# Swapping side chains on a nanobody against a WYL domain-containing protein

The surface this nanobody covers on its target, a WYL domain-containing protein, is mostly helical, with greasy side chains set among charged and polar ones. All structures and binding outcomes here are computed, not measured.

Target: MADRKRNFALEQRLRFIDFLLDHYGRLNRGALVDYFGISVPQASIDIRTYQEHAGAEQMRYDLSERCYLAEKGFKRCWP

Starting nanobody: QVQLVESGGGLVQAGGTLKLSCAASGSIEDMFLVAWYRQAPGKQRELVASITSIGTTNYADSVKGRFTISKDNAENTLYLRMNSLKPEDTAVYYCKATELEGFKLDSYWGQGTQVTVSS

Backbone model:
């Protein structure tokens, strides 16, 4: 019961990650923390979960930019 | 702890069809994400297809249009229907289920089932 609401809420946050990568080509945890009011650990979980669904090749963490960058050929999981 | 057992692999000619099954010992309805991965000899394991708890699917480009992921929550079973098989689809196919528990991702893997596509 509670899992369904939590899973639905998580999927909505993943849709936002999908949008940010498509629209801006990048995201960081701060964007999720600020927009959703979630903790940094939850933002990390959301990003990892997005990568599991979208495929690891869709994005990478860039140490010099200190954010996640969409890879070439990025495609939306939620068109 | 959830146990996953794959079945349905085997030898098939190019152009053929197989349907893989992944039986879960627990409820897959509670999993956020269930997925199929594959690993060919000498290659890294790669995502083939995934499906979220509300039914949103994603496919690797190499299988899009040929493979279909689905699940049956009542039977606690994940499926992969593979059409138009090619020799490059030859791999061990693994089922994965991912559960969110607080700030923790719990993942469960099956033992794998071999798919071999002859040319």
């Amino acid at each position: 019961m509670a899992d369904r609401k939590r899973n639905f809420a998580l999927e909505q946050r993943l849709r936002f990650i999908d949008f940010l990568l498509d629209h801006y080509g990048r995201l960081n945890r701060g964007a999720l923390v600020d927009y959703f009011g979630i903790s940094v650990p939850q933002a990390s979980i959301d990003i990892r979960t997005y990568q599991e669904h979208a495929g690891a090749e869709q994005m990478r963490y860039d140490l010099s930019e200190r954010c996640y960058l969409a890879e070439k050929g990025f495609k939306r999981c939620w068109p | 702890q959830v146990q996953l057992v794959e079945s349905g692999g085997g030898l098939v000619q190019a152009g053929g069809t197989l349907k893989l099954s992944c039986a879960a010992s627990g409820s897959i309805e509670d999993m956020f994400l269930v997925a199929w991965y594959r690993q060919a000899p000498g290659k890294q394991r790669e995502l083939v297809a995934s499906i979220t708890s509300i039914g949103t699917t994603n496919y690797a480009d190499s299988v899009k249009g040929r493979f279909t992921i689905s699940k049956d929550n009542a039977e606690n079973t994940l499926y992969l229907r593979m059409n138009s098989l090619k020799p490059e689809d030859t791999a061990v196919y693994y089922c994965k289920a991912t559960e969110l528990e607080g700030f923790k991702l719990d993942s469960y893997w099956g033992q794998g089932t071999q798919v071999t596509v002859s040319s």

Numbering runs sequentially along each chain, not by an antibody scheme. Every swap is in the binder, and each candidate is built on and compared with the best design so far.

## Serine 53 to threonine

Would serine 53 to threonine strengthen the binder's grip?

Prediction: No, it weakens the grip. In CDR2, Ser53 rests against the target's Asn7. With threonine the complex cannot be modelled reliably, perhaps because the added methyl lacks room.

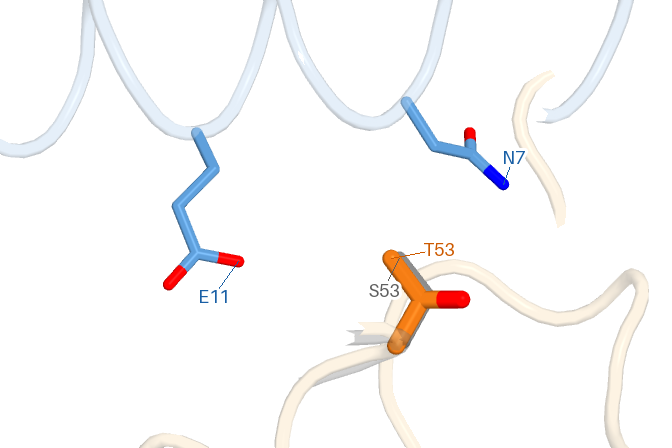
Serine 53 to threonine near Asn7 and Glu11, with the old side chain gray, the new one orange and target residues blue. In every panel, a dashed line is a polar contact in that particular model; the description keeps to bonds found in a majority of the models.

## Phenylalanine 103 to methionine, leucine 105 to valine

Does the candidate with phenylalanine 103 to methionine and leucine 105 to valine outperform the best design so far?

Prediction: Yes, by a wide margin, and both CDR3 swaps are kept. Met103 retains the ring's contacts with the target's Gln42 and Ile45 and adds Pro41. The shorter Val105 stays on target Ile45 but leaves Arg48, while binder Thr56 gains a hydrogen bond to target Trp78. Slimmer hydrophobic side chains may settle better here, though neither swap can be credited alone.

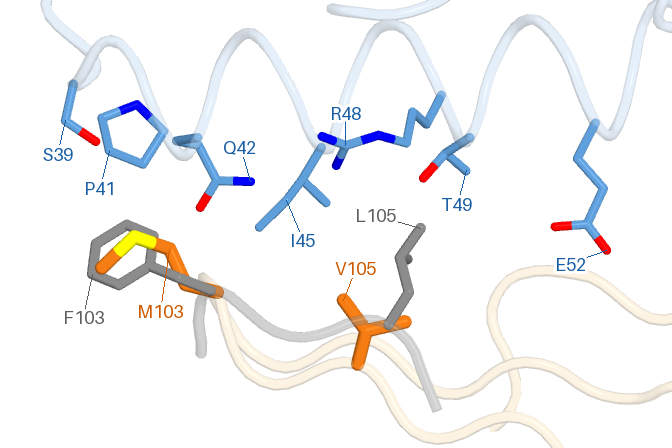
Methionine 103 and valine 105 replacing phenylalanine and leucine near target Pro41, Gln42, Ile45 and Arg48.

## Serine 53 to arginine

Does serine 53 to arginine improve complementarity with the target?

Prediction: No, binding worsens sharply. Serine fits against the target's Asn7, but arginine yields no trustworthy arrangement. It is probably too large, and the target's nearby Arg4 and Arg6 may repel it.

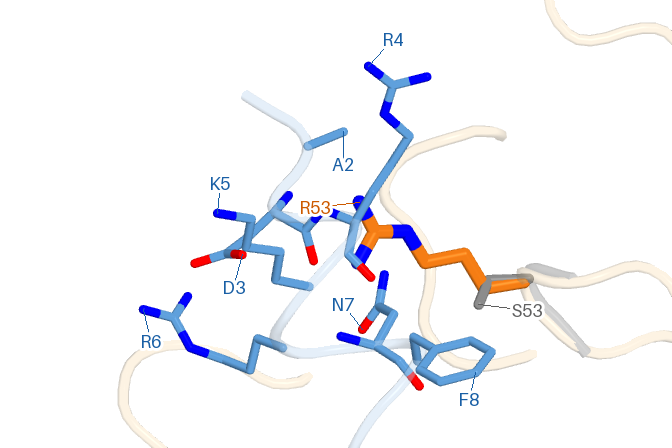
Serine 53 to arginine, overlaid on the earlier pose, near target Arg4, Arg6 and Asn7.

## Leucine 33 to phenylalanine, glycine 102 to arginine

Would leucine 33 to phenylalanine with glycine 102 to arginine tighten the grip?

Prediction: No, it loosens greatly. Leu33 in CDR1 lies against the target's Glu52 and His53, while Gly102 in CDR3 skims its Arg6, Gln42 and Ile45. Both swaps add bulk, and with the pose now uncertain, either could be responsible.

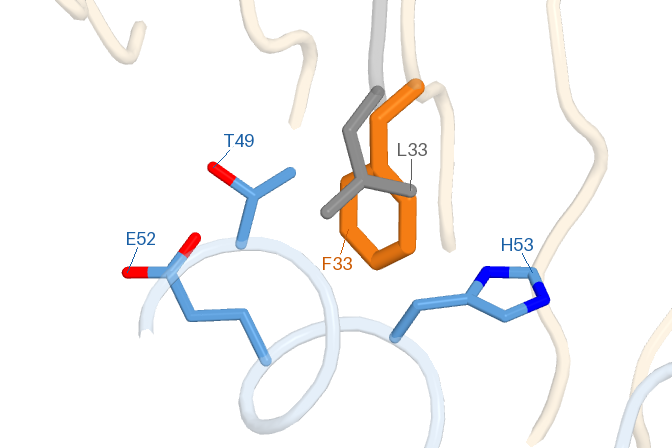
Leucine 33 to phenylalanine near target Thr49, Glu52 and His53.

## Glycine 102 to lysine

Does the glycine 102 to lysine candidate outperform the best design so far?

Prediction: No, it underperforms badly. Lysine only brushes the target's Arg6 and Gln42, and both it and binder Met103 lose touch with target Ile45. The loop may need glycine's flexibility, and a positive charge beside Arg6 is probably unwelcome.

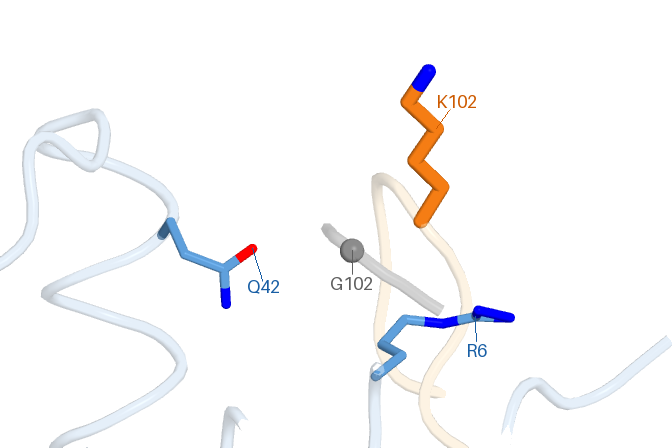
Glycine 102 to lysine near target Arg6 and Gln42.

## Leucine 33 to phenylalanine, isoleucine 54 to valine

Does leucine 33 to phenylalanine with isoleucine 54 to valine improve the fit?

Prediction: No, binding is far worse. Leu33 meets the target's Glu52 and His53, and Ile54 in CDR2 meets its Glu11, but the swapped binder finds no dependable placement. Phe33 is common to this setback and an earlier one, making it a suspect, though never in isolation.

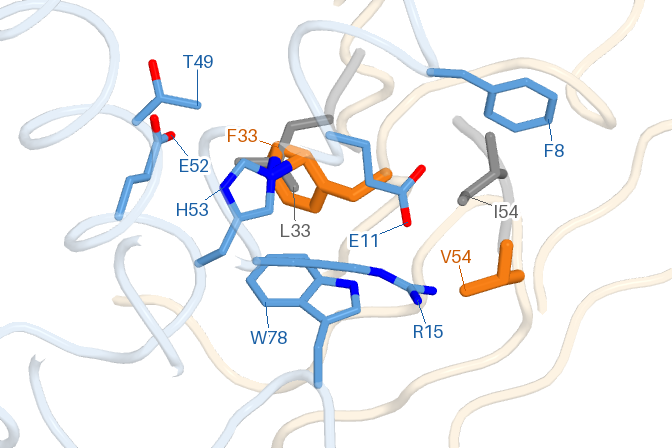
Leucine 33 to phenylalanine and isoleucine 54 to valine, with target Phe8, Glu11, Glu52 and His53.

## Phenylalanine 32 to valine

Would phenylalanine 32 to valine strengthen the hold on the target?

Prediction: Yes, it strengthens binding and is carried forward. The CDR1 ring spans the target's Asn7, Leu10, Glu11, Leu14 and Thr49, and of these valine keeps only Leu10. Binder Ile54 now reaches target Asn7, and binder Leu100 shifts from target Leu10 to Ile45. Removing the ring may let neighboring loops seat better, despite the lost contacts.

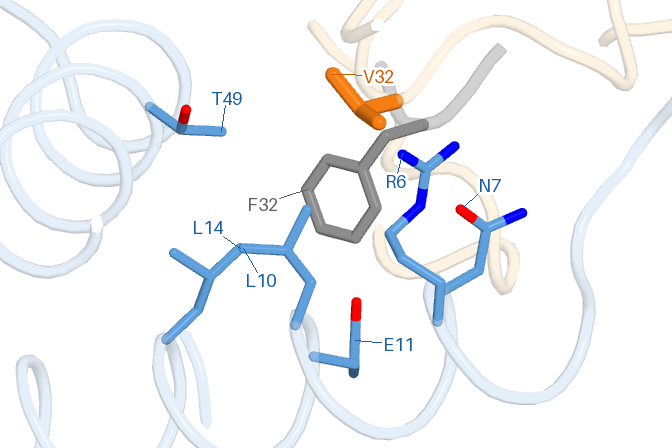
Phenylalanine 32 to valine among target Asn7, Leu10, Glu11, Leu14 and Thr49.

## Serine 53 to glycine

Does the serine 53 to glycine candidate bind better than the best design so far?

Prediction: Yes, it outperforms, and the swap stays. Glycine only grazes the target's Asn7, where serine presses against it. CDR1 shifts from target Ala2, with binder Glu29 forming a salt bridge to target Arg4 and binder Asp30 meeting target Asp3 despite their like charges. Shedding the side chain seems to relieve a tight spot.

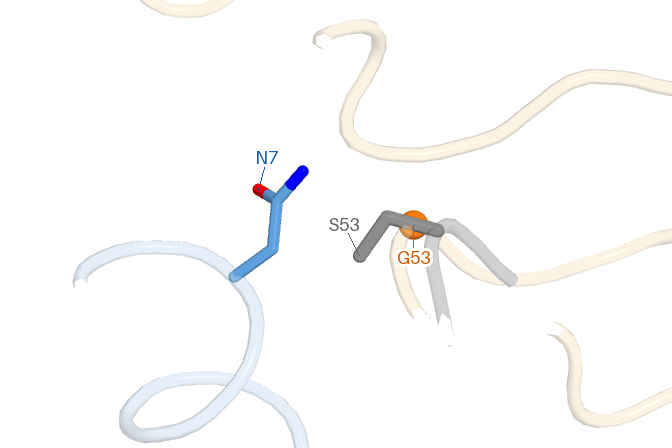
Serine 53 to glycine beside target Asn7.

## Valine 105 to isoleucine

Does valine 105 to isoleucine improve complementarity?

Prediction: No, binding is essentially unchanged, so valine remains. Valine sits against the target's Ile45, whereas isoleucine only skims Ile45 and Thr49. Binder Asn58 also loses its hydrogen bond to the backbone of target Ala54. The extra carbon appears to add nothing useful.

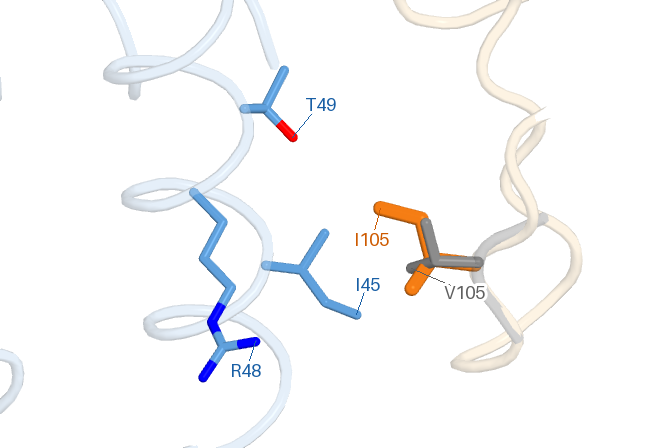
Valine 105 to isoleucine near target Ile45, Arg48 and Thr49.

## Asparagine 58 to arginine

Would asparagine 58 to arginine strengthen the grip?

Prediction: No, it weakens it. Asn58 in CDR2 hydrogen-bonds to the target backbone at His53 and Ala54. Arginine keeps the Ala54 bond and adds a salt bridge to target Glu57, but both it and binder Ser50 lose their bonds to the His53 backbone. The new charge pair apparently cannot repay that loss.

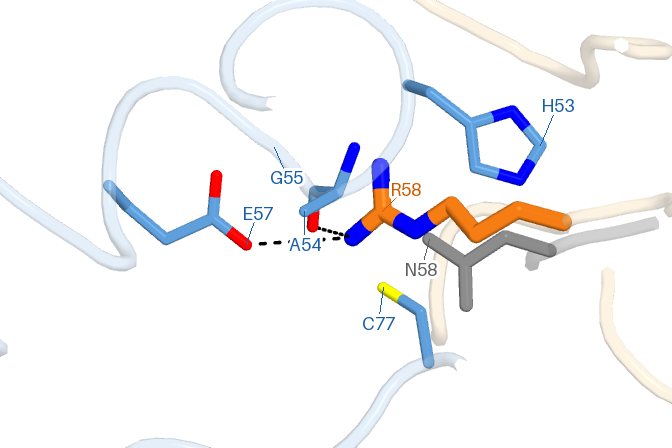
Asparagine 58 to arginine near target His53, Ala54 and Glu57.

## Leucine 100 to methionine

Does the leucine 100 to methionine candidate outperform the best design so far?

Prediction: No, they perform alike, and leucine stays. At this CDR3 position, methionine keeps the backbone hydrogen bond to the target's Arg6 and the contact with its Ile45. It stops packing against Arg6, which seems dispensable.

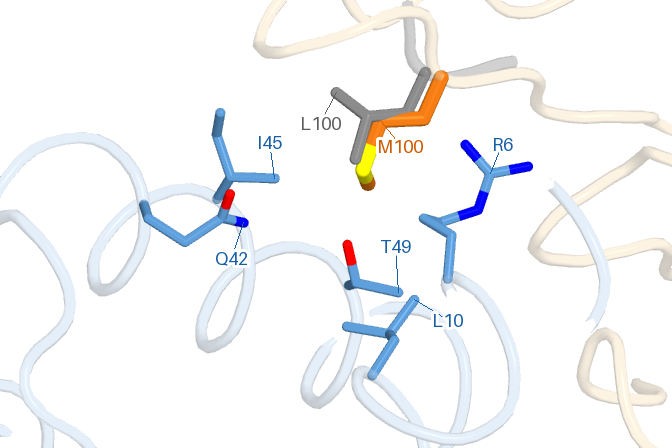
Leucine 100 to methionine near target Arg6, Leu10 and Ile45.

## Leucine 100 to proline, methionine 103 to arginine

Does leucine 100 to proline with methionine 103 to arginine improve the fit?

Prediction: No, binding worsens. Proline touches the target's Arg6 but loses leucine's backbone hydrogen bond to it. Arg103 makes no lasting contact where methionine covers target Pro41, Gln42 and Ile45, and binder Val105 also leaves Ile45. A new salt bridge from binder Asp106 to target Arg48 seems insufficient compensation. Either swap could be at fault.

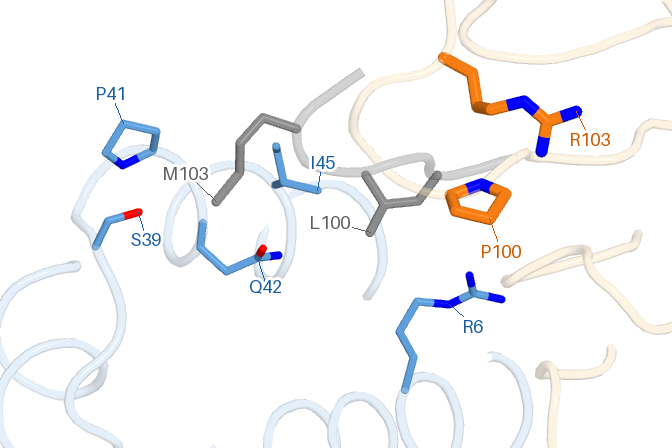
Leucine 100 to proline and methionine 103 to arginine near target Arg6, Pro41, Gln42 and Ile45.

## Glycine 53 to leucine

Would glycine 53 to leucine tighten the binder's hold?

Prediction: No, it weakens it severely. Leucine presses on the target's Asn7, which glycine scarcely meets. Binder Glu29 loses its salt bridge to target Arg4, and binder Asp30 loses its contacts with target Asp3 and Arg6. As threonine and arginine suggest, bulk here probably props the partners apart.

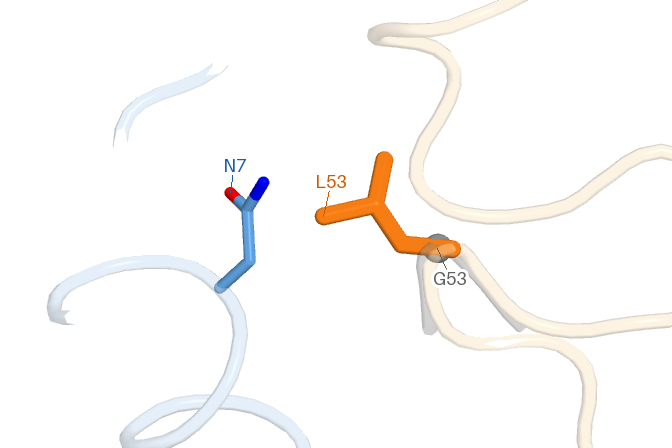
Glycine 53 to leucine beside target Asn7.

## Threonine 52 to alanine

Does the threonine 52 to alanine candidate outperform the best design so far?

Prediction: No, it falls far short. Thr52 in CDR2 hydrogen-bonds to the target's Glu11 and nestles against its His53 and Trp78. Alanine has no hydroxyl and fills less space. No convincing complex emerges, suggesting that threonine is an anchor.

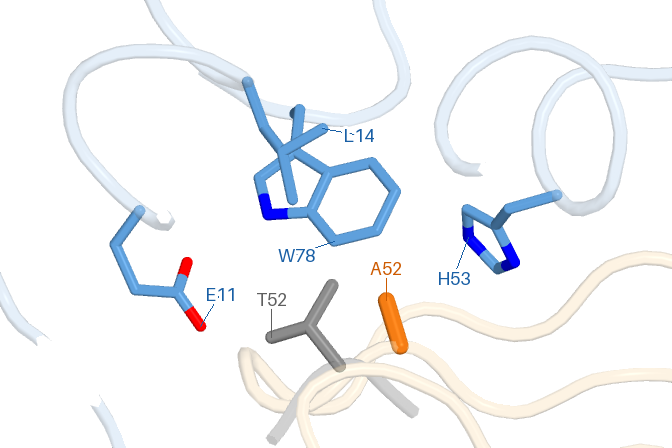
Threonine 52 to alanine near target Glu11, His53 and Trp78.

## Leucine 100 to tryptophan

Does leucine 100 to tryptophan improve complementarity?

Prediction: No, binding is about the same, so leucine is retained. Tryptophan preserves the contacts with the target's Arg6 and Ile45, backbone hydrogen bond included, and also reaches its Leu10. The site appears to have room for bulk without rewarding it.

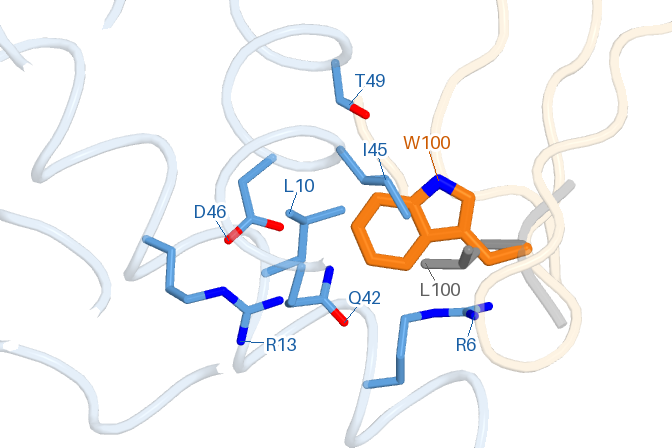
Leucine 100 to tryptophan near target Arg6, Leu10 and Ile45.

## Isoleucine 54 to valine

Would isoleucine 54 to valine strengthen the grip?

Prediction: No, binding stays roughly where it is, and isoleucine remains. Valine still meets the target's Asn7 and Glu11 but not its Phe8. This tolerance points further toward Phe33 as the trouble in the earlier pairing, although the binder has changed since.

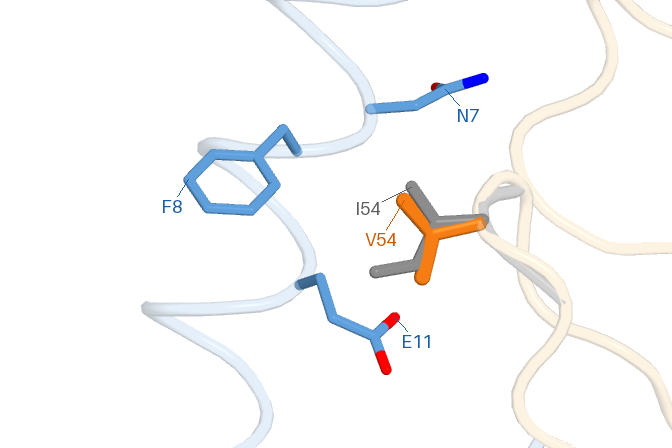
Isoleucine 54 to valine near target Asn7, Phe8 and Glu11.

## Aspartate 30 to tryptophan, isoleucine 54 to leucine

Does the candidate with aspartate 30 to tryptophan and isoleucine 54 to leucine outperform the best design so far?

Prediction: No, they are comparable, and neither swap is kept. Leu54 matches isoleucine's contacts. Trp30 removes the like-charge pairing with the target's Asp3 and lies against its Asp3 and Arg4. However, binder Glu29 loses its salt bridge to Arg4, and binder Met31 its backbone hydrogen bond to target Asn7. Gains and losses may cancel.

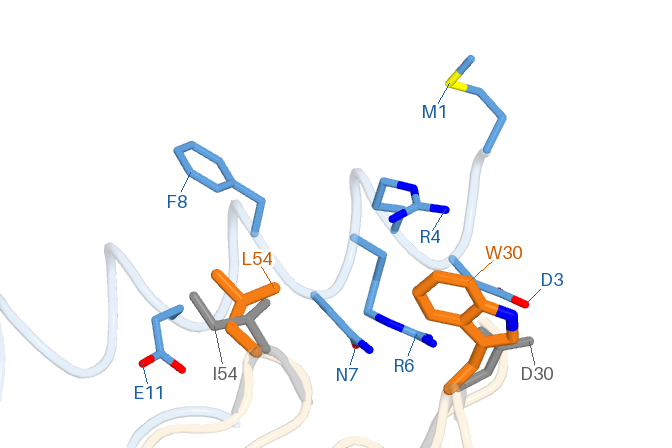
Aspartate 30 to tryptophan and isoleucine 54 to leucine near target Asp3, Arg4, Asn7 and Phe8.

## Isoleucine 54 to lysine

Does isoleucine 54 to lysine improve the fit?

Prediction: No, binding worsens greatly. Isoleucine covers the target's Asn7, Phe8 and Glu11. Lysine could in principle pair with Glu11, yet it gives no credible pose. Since valine and leucine are tolerated, the site seems to want a hydrophobic side chain.

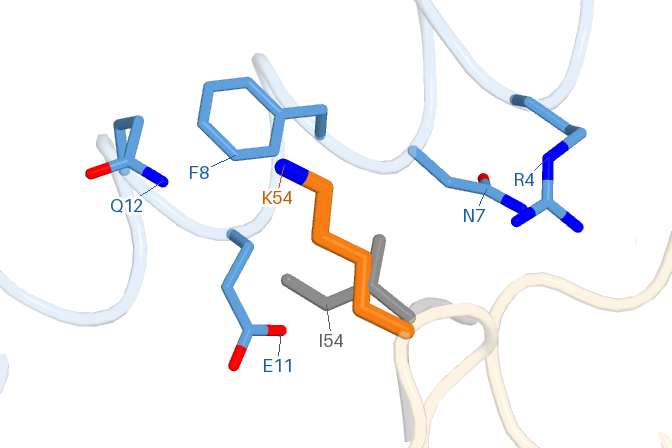
Isoleucine 54 to lysine, overlaid on the earlier pose, near target Asn7, Phe8 and Glu11.

## Valine 32 to tyrosine

Would valine 32 to tyrosine strengthen the grip?

Prediction: No, it weakens it drastically. Valine touches the target's Arg6 and Leu10, while tyrosine keeps Leu10, reaches Ile45 and hydrogen-bonds to Gln42. Meanwhile binder Met31 loses its backbone bond to target Asn7, binder Thr52 leaves target Trp78, and binder Leu100 stops packing against Arg6. As with phenylalanine, a ring here seems to crowd its neighbors.

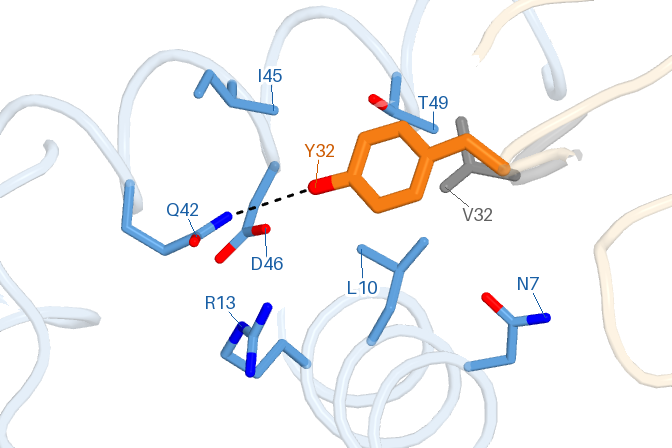
Valine 32 to tyrosine near target Leu10, Gln42 and Ile45.

## What this target wants

The best design overall carries phenylalanine 32 to valine, serine 53 to glycine, phenylalanine 103 to methionine and leucine 105 to valine. Its interface is modelled with confidence, and it is predicted to bind far better than the starting nanobody.

Final nanobody: QVQLVESGGGLVQAGGTLKLSCAASGSIEDMVLVAWYRQAPGKQRELVASITGIGTTNYADSVKGRFTISKDNAENTLYLRMNSLKPEDTAVYYCKATELEGMKVDSYWGQGTQVTVSS

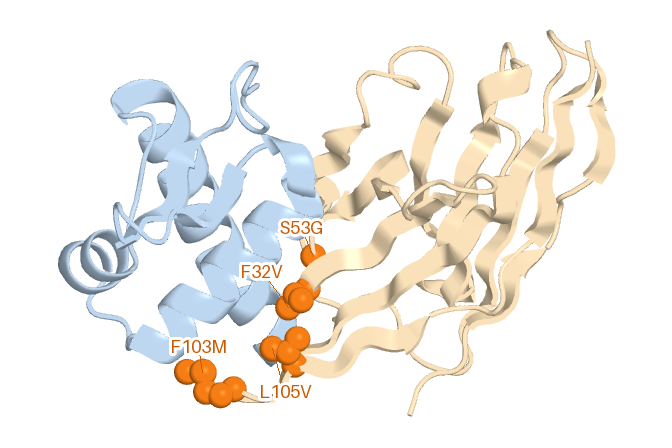
The final complex, with the target pale blue, the binder pale orange and the changed side chains as orange spheres.

The predictions favor small residues facing the target's helix around Asn7 and Leu10: valine at binder position 32 and glycine at 53. They also favor CDR2's polar contacts, with Thr52 bonded to target Glu11, and Ser50 and Asn58 bonded to target His53.

Hydrophobic side chains suit the other main contacts in the models. Binder position 54 takes an aliphatic residue near target Phe8, and Met103 and Val105 together cover the patch around target Ile45. Position 100 accepts leucine, methionine or tryptophan, each keeping the backbone bond to target Arg6.

The predictions argue against rings at binder position 32 and probably 33, bulk at 53, alanine at 52, and long positive side chains at 54, 58 or 102. On this surface, a new contact seems of little value if it displaces those around it.